# Fitting a nanobody to tetratricopeptide repeat protein 28

A tyrosine on a helix, with threonine, arginine and valine nearby, is the landmark of this site. The target is tetratricopeptide repeat protein 28 from Pleocyemata, possibly just one domain of it, and the binder is a nanobody. All structures and binding changes come from a computer model's assessment of predicted interfaces, not from measurement.

Target sequence: MSSLRAISVAAVTPSRTGAADAVSYMQQDLAVAKSLGDIAGECRAHGNLGSAYFSKGNYKEALTSHRYQLVLAMKCKDTQAAASALTSLGKWTQ

Starting nanobody: QVQLVESGGGLVQVGGSLRLSCVVSGSISSIDIMGWYRQAPGKRREMVADILVFDVSEYAGSVKGRFTISRDNAKKTSYLQMNNVKPEDTGVYYCRLVSGGSYWGQGTQVTVSS

The predicted pose of the binder on its target:
Amino acid sequence: MSSLRAISVAAVTPSRTGAADAVSYMQQDLAVAKSLGDIAGECRAHGNLGSAYFSKGNYKEALTSHRYQLVLAMKCKDTQAAASALTSLGKWTQ
Amino acid sequence: QVQLVESGGGLVQVGGSLRLSCVVSGSISSIDIMGWYRQAPGKRREMVADILVFDVSEYAGSVKGRFTISRDNAKKTSYLQMNNVKPEDTGVYYCRLVSGGSYWGQGTQVTVSS
């Protein structure tokens, strides 16, 4: 990923918009990946969203994000992303 | 080559119902995610509903309880049942498929009028 992400973080000054800043940025990454047909990027965006939601205590949203991450990781044969998704989802089955 | 064709869009009264269909043509090995997205003028395309493996359905909060996604794998078709429609449901509705790749339909217009 590129200087655009770094520029976006610096240029937006997100303190005024609060908690939506990181999730909003990640949601934009997700939308771009979907429009480009970039399954690997989409998988990564869902993983990032899942982690962000989990950190904020939004556990329902985190579970949803990691389900998407798992499905897409399996398609990309990304065993690391699949393992990460399973670990995150396992917190709900324990 | 994989093609997705939406149908069922059109004009619907507030509080009414409409059913969208999306037929997948071409050779596919699996159906991992089928989904519906929408885009209103001046807004980003947003997820409306997805149906994942094991028929787990996910919905946008704004449509939960009013819309239902379903699929018929034998016909390679997904459906979006839209009930109790509101003006904010107006937009172009796109079908999406994840099956070895990511595919989009051309979209069908839904217009909710009072």
């Amino acid at each position: 990923m590129s200087s655009l992400r770094a520029i976006s973080v610096a240029a937006v000054t997100p303190s005024r918009t609060g908690a939506a800043d990181a999730v909003s940025y990640m949601q934009q990454d997700l939308a771009v990946a979907k429009s480009l047909g970039d399954i690997a990027g989409e998988c990564r965006a869902h993983g990032n969203l899942g982690s962000a939601y989990f950190s904020k205590g939004n556990y329902k949203e985190a579970l949803t994000s990691h389900r998407y991450q798992l499905v897409l990781a399996m398609k990309c044969k990304d065993t690391q992303a699949a393992a990460s998704a399973l670990t995150s989802l396992g917190k709900w089955t324990q | 080559q994989v093609q997705l064709v939406e149908s069922g869009g059109g004009l619907v009264q507030v509080g009414g119902s409409l059913r969208l269909s999306c037929v997948v043509s071409g050779s596919i090995s699996s159906i991992d995610i089928m989904g519906w997205y929408r885009q209103a003028p001046g807004k980003r395309r947003e997820m409306v509903a997805d149906i994942l493996v094991f028929d787990v359905s996910e919905y946008a909060g704004s449509v939960k309880g009013r819309f239902t996604i379903s699929r018929d794998n034998a016909k390679k078709t997904s459906y979006l049942q839209m009930n109790n429609v509101k003006p904010e449901d107006t937009g172009v509705y796109y079908c999406r498929l994840v099956s070895g790749g990511s595919y989009w339909g051309q979209g069908t217009q839904v217009t909710v009028s009072s």

Numbering runs sequentially along each chain, without an antibody scheme. Mutated residues always belong to the nanobody, and the partners they touch belong to the target. Each round is compared with the parent sequence, the best design so far.

## 1. D32Q and S102G

Problem: Asp32 in CDR1 forms a salt bridge with the target's Lys75, and Ser102 in CDR3 rests on Gly37. What do D32Q and S102G do?

Solution: Predicted binding is much weaker, and no reliable pose emerges. Glutamine gives up the charge and glycine the side chain, so either could be responsible.

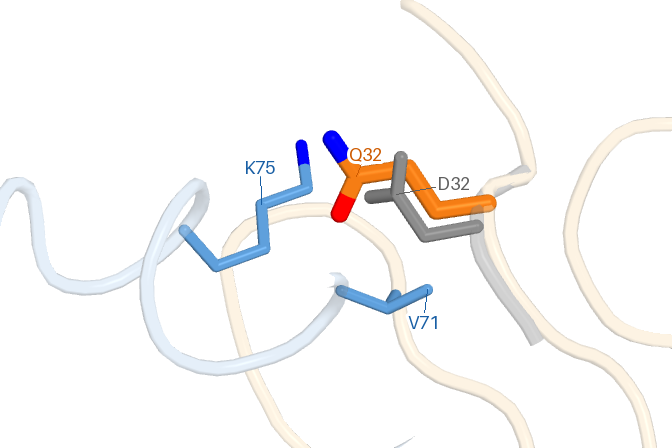
D32Q near the target's Val71 and Lys75, overlaid on the parent's pose, with the old side chain gray, the new one orange and target residues blue. Throughout, dashed lines are the polar contacts of just the one model drawn; the text counts only contacts that most of the models share.

## 2. I31T and V56L

Problem: Ile31 in CDR1 has no consistent partner, while Val56 in CDR2 grazes Arg67. How do I31T and V56L fare?

Solution: Predicted binding is stronger, and this becomes the parent sequence. Thr31 makes a backbone hydrogen bond to Lys75, while the binder's Ser30 loses its own and Asp32 loses packing there. Leu56 lies against Arg67, probably thanks to its longer reach. Either mutation may supply the gain.

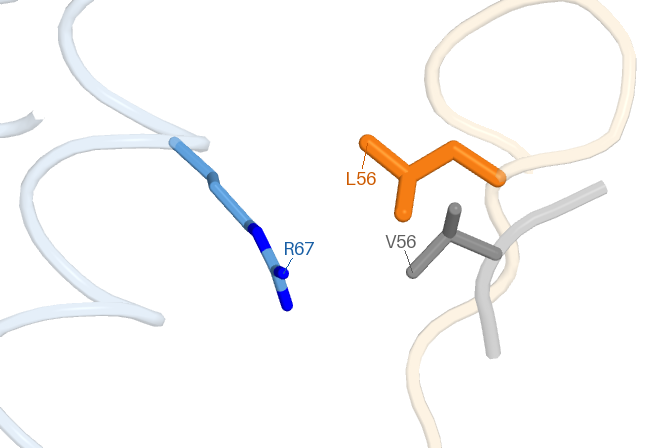
V56L beside the target's Arg67.

## 3. L52W and S102R

Problem: Leu52 in CDR2 sits against Tyr68 and Val71, and Ser102 against Gly37 and Ile39. What follows from L52W and S102R?

Solution: The pair makes predicted binding far weaker, with no dependable placement. Both side chains grow considerably, so crowding at either position is plausible.

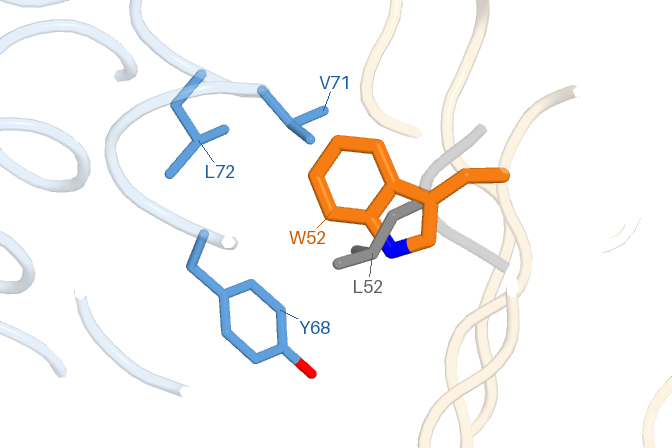
L52W overlaid on the parent's pose, with the target's Tyr68, Val71 and Leu72.

## 4. I33F

Problem: Ile33 in CDR1 nestles against Val71 and Leu72. What is the effect of I33F?

Solution: Predicted binding becomes much weaker, and the pose is uncertain. Phenylalanine is also hydrophobic, which suggests that this patch selects for shape and suits a compact, branched side chain.

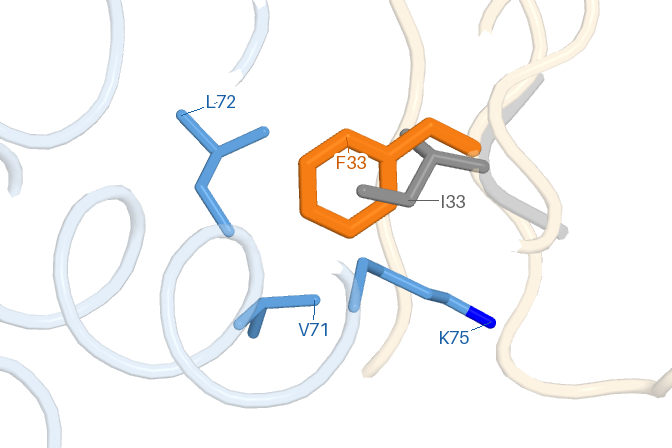
I33F with the target's Val71, Leu72 and Lys75.

## 5. L56F and R96K

Problem: Leu56 leans on Arg67, and Arg96 in CDR3 forms a salt bridge with Glu42. How do L56F and R96K perform together?

Solution: Much weaker binding is predicted, without a trustworthy pose. Lysine keeps the charge but has less reach, and phenylalanine adds bulk. This round cannot separate their effects.

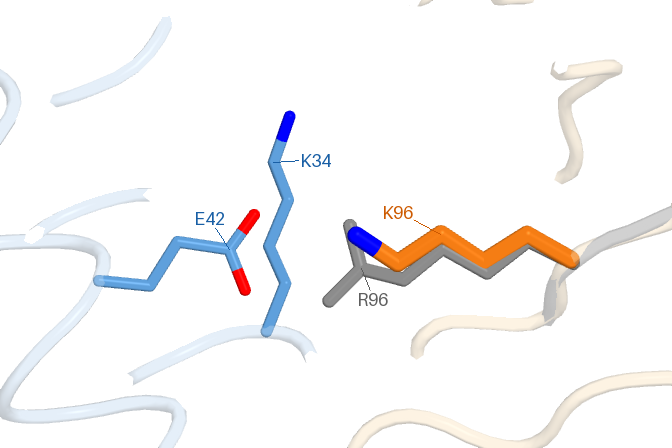
R96K overlaid on the parent's pose, near the target's Lys34 and Glu42.

## 6. D50Y

Problem: Asp50 in CDR2 touches Tyr68 and hydrogen-bonds to it. What does D50Y do?

Solution: Predicted binding is far weaker, and the model cannot place the nanobody with confidence. The spot beside Tyr68 probably needs a short hydrogen-bond acceptor and has little room for another ring.

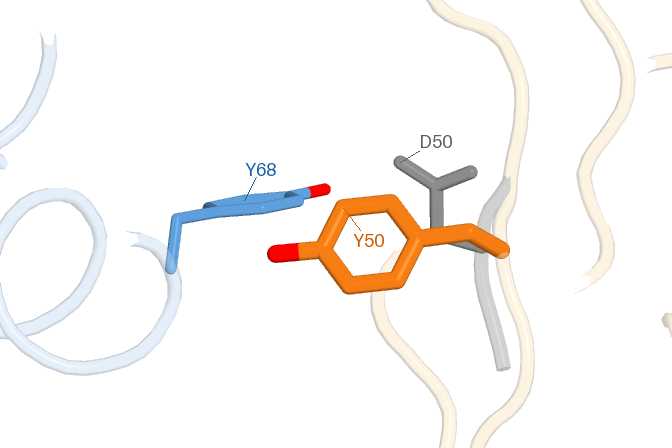
D50Y overlaid on the parent's pose, beside the target's Tyr68.

## 7. R96E and G101I

Problem: Arg96 pairs with Glu42, and Gly101 in CDR3 brushes Ile39. What comes of R96E and G101I?

Solution: The variant has much weaker predicted binding and no settled pose. Glu96 would face a like charge in Glu42, a likely penalty, though isoleucine may also strain the loop.

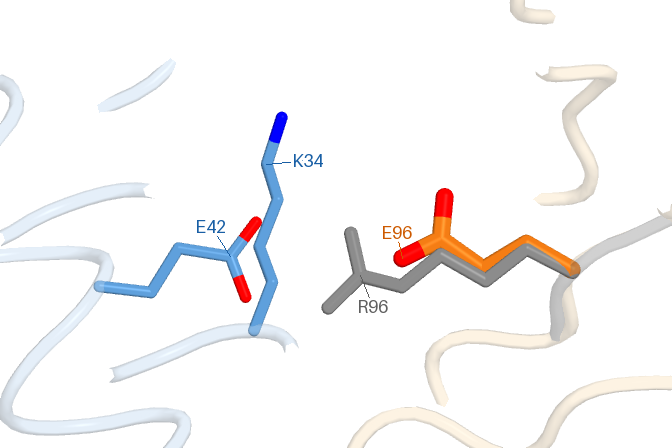
R96E overlaid on the parent's pose, with the target's Lys34 and Glu42.

## 8. L56F

Problem: Leu56 rests against Arg67. What does L56F do by itself?

Solution: It makes predicted binding stronger and enters the parent sequence. Phe56 keeps the Arg67 contact, perhaps offering a broader face to the arginine. The binder's Arg96 now touches the target's Lys34, and the binder's Lys64 approaches the like-charged Lys60 of the target. Round 5's loss therefore seems to involve R96K, at least in that combination.

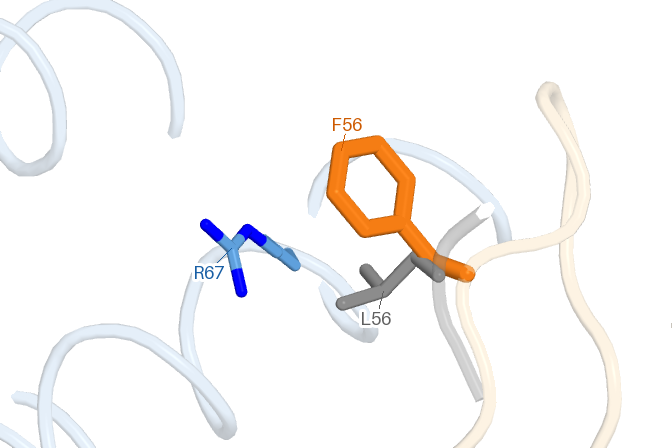
L56F and the target's Arg67, with the old binder overlaid on the new pose.

## 9. V98D and S99D

Problem: In CDR3, Val98 lies against Ile39, and Ser99 skims Ile39 and Lys75. How do V98D and S99D fare?

Solution: Predicted binding turns much weaker, leaving no credible pose. Shielding carboxylates from water beside hydrophobic Ile39 may be costly, but neither mutation is tested alone.

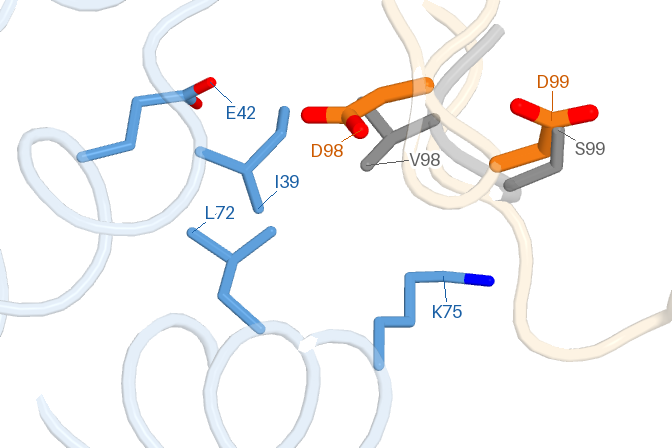
V98D and S99D among the target's Ile39, Glu42, Leu72 and Lys75.

## 10. F54D and G100T

Problem: Phe54 in CDR2 has no regular partner, and Gly100 in CDR3 only just reaches Ile39. What happens with F54D and G100T?

Solution: Stronger binding is predicted, so both join the parent sequence. Asp54 still lacks a partner and Thr100 still only grazes Ile39, so the contacts do not explain the gain.

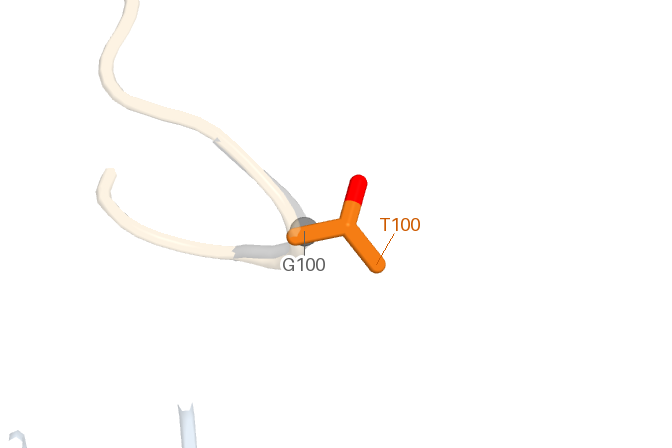
G100T, with no target residue close enough to draw.

## 11. F56L and R96H

Problem: Phe56 contacts Arg67, while Arg96 bridges to Glu42 close to the positively charged Lys34. What do F56L and R96H bring?

Solution: Predicted binding is much weaker, with no reliable pose. Histidine, shorter and mostly neutral, probably cannot maintain the salt bridge. Undoing round 8 may also contribute.

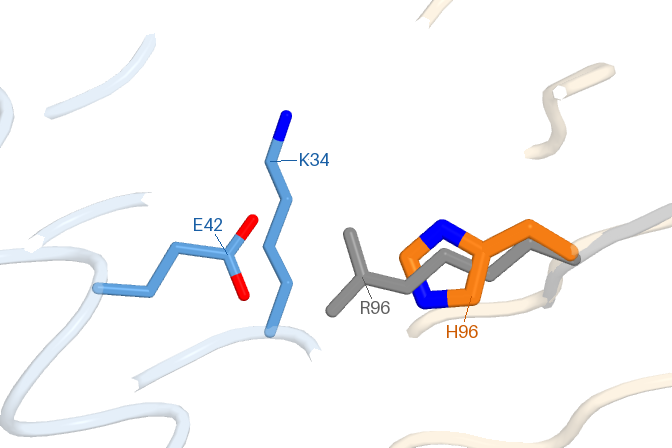
R96H overlaid on the parent's pose, near the target's Lys34 and Glu42.

## 12. I33M and L52N

Problem: Ile33 touches Val71 and Leu72, and Leu52 touches Tyr68. How does the interface respond to I33M and L52N?

Solution: The result is far weaker predicted binding. The pose shifts, with Met33 adding Tyr68 to its partners and Asn52 staying against that ring. The binder's Asp50 loses its hold on Tyr68, and its Tyr37 loses a hydrogen bond to Lys34. Those losses may outweigh the added contact.

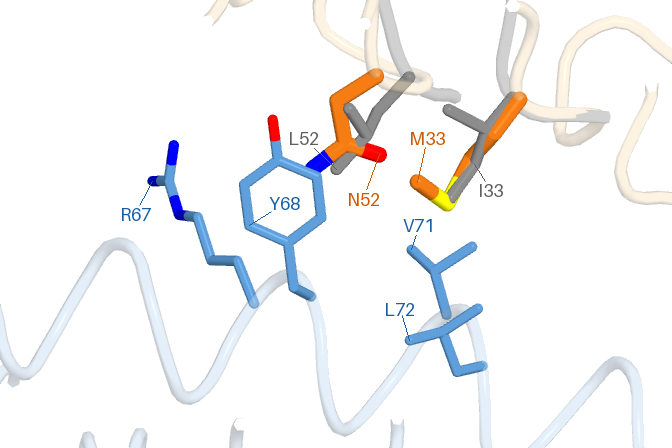
I33M and L52N with the target's Arg67, Tyr68, Val71 and Leu72.

## 13. L52W and S99Q

Problem: Leu52 sits on Tyr68, and Ser99 lightly touches Ile39 and Lys75. What is the outcome of L52W and S99Q?

Solution: Predicted binding comes out much weaker. Trp52 spreads over Tyr68, Val71 and Leu72, while Gln99 stays marginal. The pose moves, parting the binder's Ile33 from Leu72 and its Phe56 from Arg67, and breaking its Tyr37 bond to Lys34. Tryptophan may be displacing its neighbours, though S99Q could share the blame.

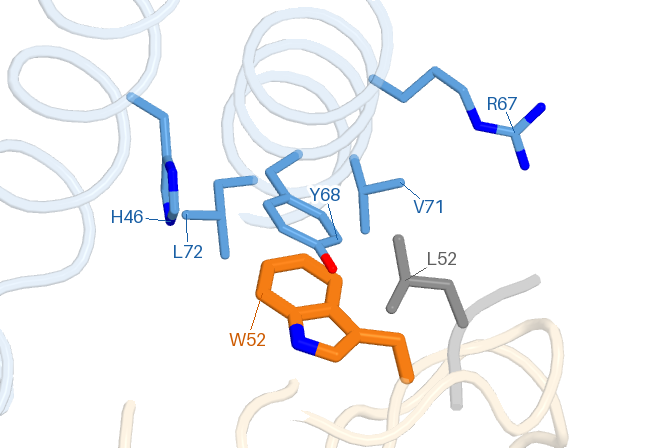
L52W among the target's His46, Arg67, Tyr68, Val71 and Leu72.

## 14. R96K and G101T

Problem: Arg96 pairs with Glu42 near Lys34, and Gly101 skims Ile39. What do R96K and G101T do?

Solution: Predicted binding is about the same, and the parent sequence stays. Lys96 trades the salt bridge for a hydrogen bond to the Lys34 backbone, and Thr101 remains peripheral. The binder's Asp50 and Met47 engage Lys34 and its Ile33 reaches Tyr68, while its Tyr37, Glu58 and Ser102 lose contacts. These exchanges may cancel out, so unlike in round 5, lysine is tolerated here.

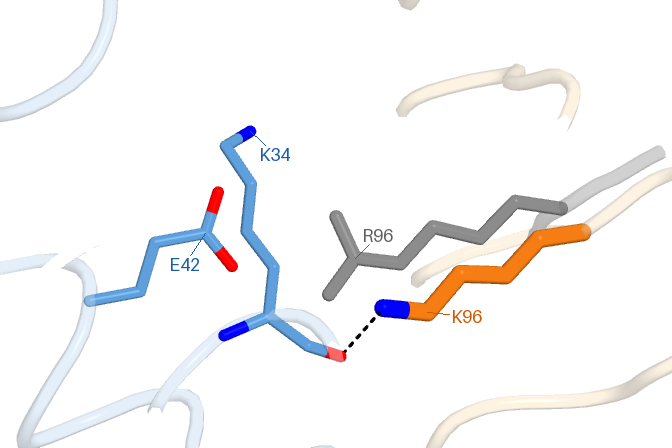
R96K with the target's Lys34 and Glu42.

## 15. V98T

Problem: Val98 presses against Ile39. What does V98T change?

Solution: Predicted binding is essentially unchanged, and valine is kept. Thr98 preserves the contact, probably because it has nearly the same branched shape.

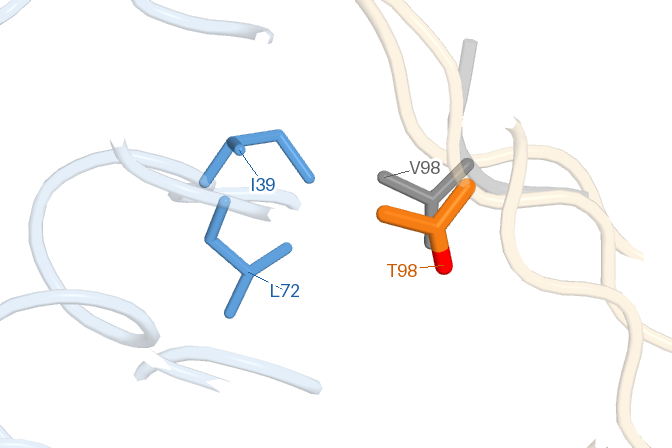
V98T near the target's Ile39 and Leu72.

## 16. F56L and T100P

Problem: Phe56 lies on Arg67, and Thr100 brushes Ile39. How do F56L and T100P fare?

Solution: Together they give much weaker predicted binding. Leu56 touches Thr64, Arg67 and Tyr68, with a backbone hydrogen bond to Tyr68, and Pro100 grazes Lys75. The binder's Met47, Asp50 and Leu52 gain contacts as its Tyr37 and Glu58 lose some. These changes do not explain the drop, though proline might distort CDR3.

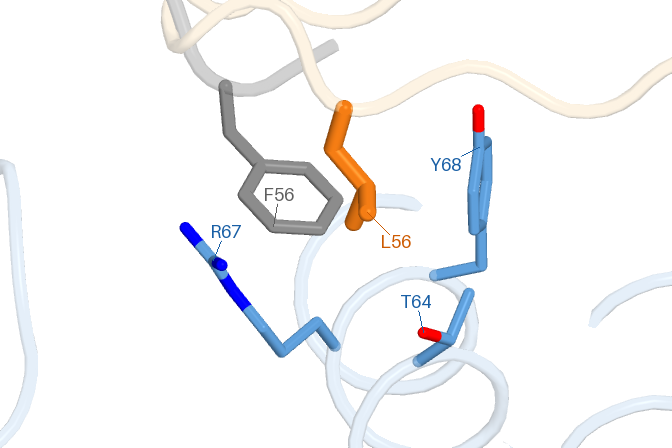
F56L with the target's Thr64, Arg67 and Tyr68.

## 17. D50Y and E58S

Problem: Asp50 hydrogen-bonds to Tyr68, and Glu58 in CDR2 lies along Thr64 and Tyr68. What results from D50Y and E58S?

Solution: Predicted binding is far weaker, and the pose is unresolved. D50Y alone does the same in round 6, so shortening residue 58 apparently offers no rescue.

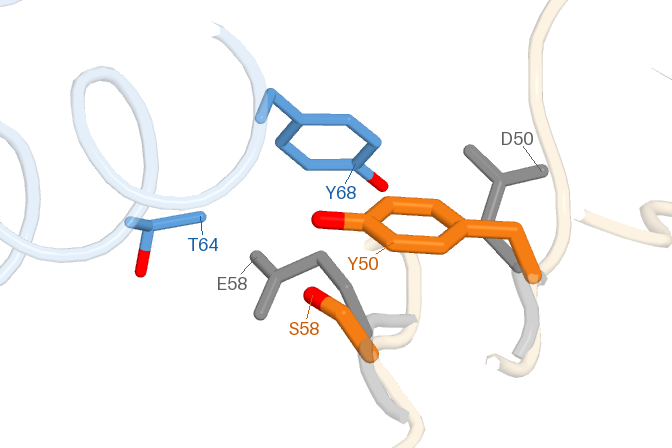
D50Y and E58S overlaid on the parent's pose, with the target's Thr64 and Tyr68.

## 18. S99E

Problem: Ser99 sits at the fringe of Ile39 and Lys75. What does S99E do?

Solution: Much weaker binding is predicted. Glu99 only grazes the same residues and forms no salt bridge. The binder's Thr31 loses its bond to Lys75, and its Ser102 leaves Gly37. With aspartate and glutamine also appearing in losing pairs, this position seems to prefer a small, neutral residue.

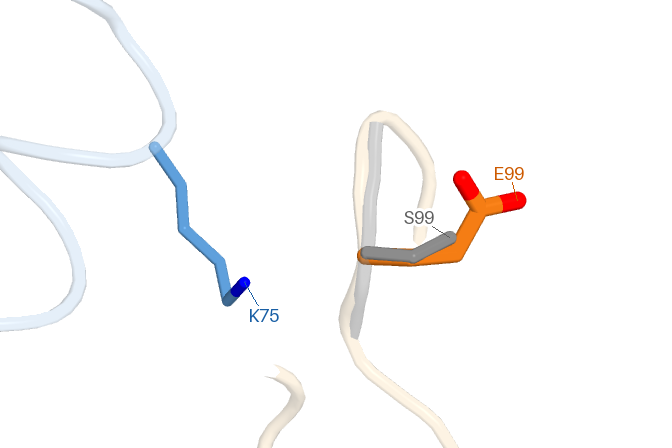
S99E near the target's Lys75.

## 19. L52V and F56L

Problem: Leu52 contacts Tyr68, and Phe56 contacts Arg67. What comes of L52V and F56L?

Solution: Predicted binding is stronger, and both are carried forward. Val52 stays on Tyr68, while Leu56 spans Thr64, Arg67 and Tyr68 and makes a backbone hydrogen bond to Tyr68. The binder's Ile33 gains Tyr68, its Met47 gains Lys34, and its Arg45 makes a backbone bond to Ser35. Its Tyr37 loses the Lys34 hydrogen bond, and its Glu58 leaves Thr64. Smaller valine may let CDR2 settle closer, but it is never tested alone.

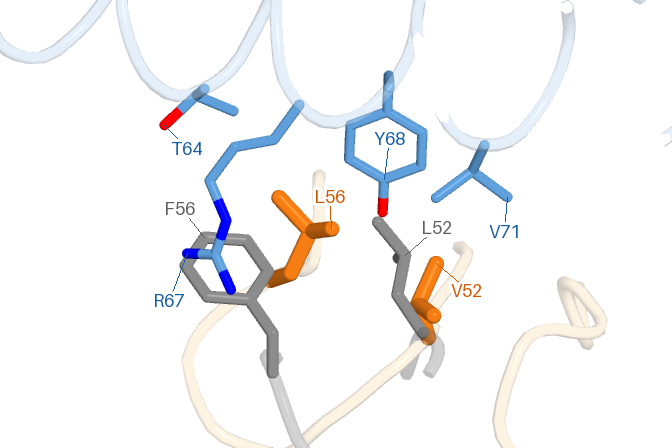
F56L and L52V with the target's Thr64, Arg67, Tyr68 and Val71.

## The resulting design

The round 19 design is the best overall, with a confidently modelled interface and much stronger predicted binding than the start. It carries I31T, L52V, F54D, V56L and G100T.

Final nanobody: QVQLVESGGGLVQVGGSLRLSCVVSGSISSTDIMGWYRQAPGKRREMVADIVVDDLSEYAGSVKGRFTISRDNAKKTSYLQMNNVKPEDTGVYYCRLVSTGSYWGQGTQVTVSS

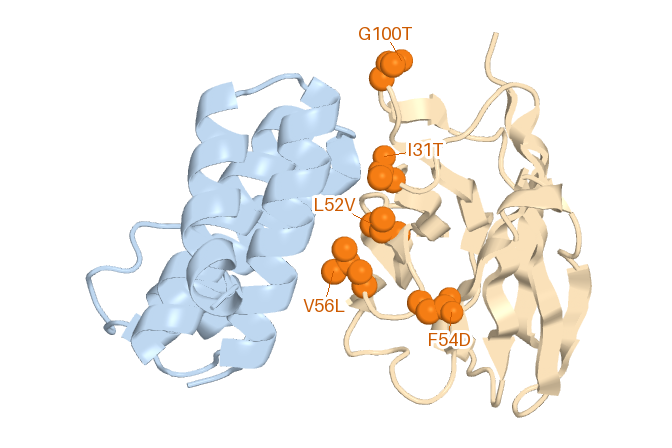
The final complex, with the target pale blue, the binder pale orange and side chains that differ from the start as orange spheres.

## What this target wants

The predictions favor compact side chains around the target's Tyr68, Val71 and Leu72. On the binder, that means isoleucine at 33, a short hydrogen-bonding aspartate at 50, and valine at 52 paired with leucine at 56. With leucine at 52, phenylalanine does better at 56.

Complementary charges surround this core in the final model. The binder's Asp32 meets the target's Lys75, Asp55 meets Arg67, Asp50 and Glu58 meet Lys34, and Arg96 meets Glu42. Lysine at 96 is tolerated in only one of the two combinations tried. The binder's Thr31 also bonds to Lys75, and its framework residues Tyr37, Arg44, Arg45 and Met47 cover the target's Lys34 and Ser35.

Near the target's Ile39, the predictions favor small, uncharged binder residues: valine or threonine at 98, and serine at 99 and 102. They count most clearly against phenylalanine at 33, tyrosine at 50 and glutamate at 99. Tryptophan at 52, aspartate at 98, glutamate or histidine at 96 and proline at 100 also look best avoided, though each is tested only alongside another mutation.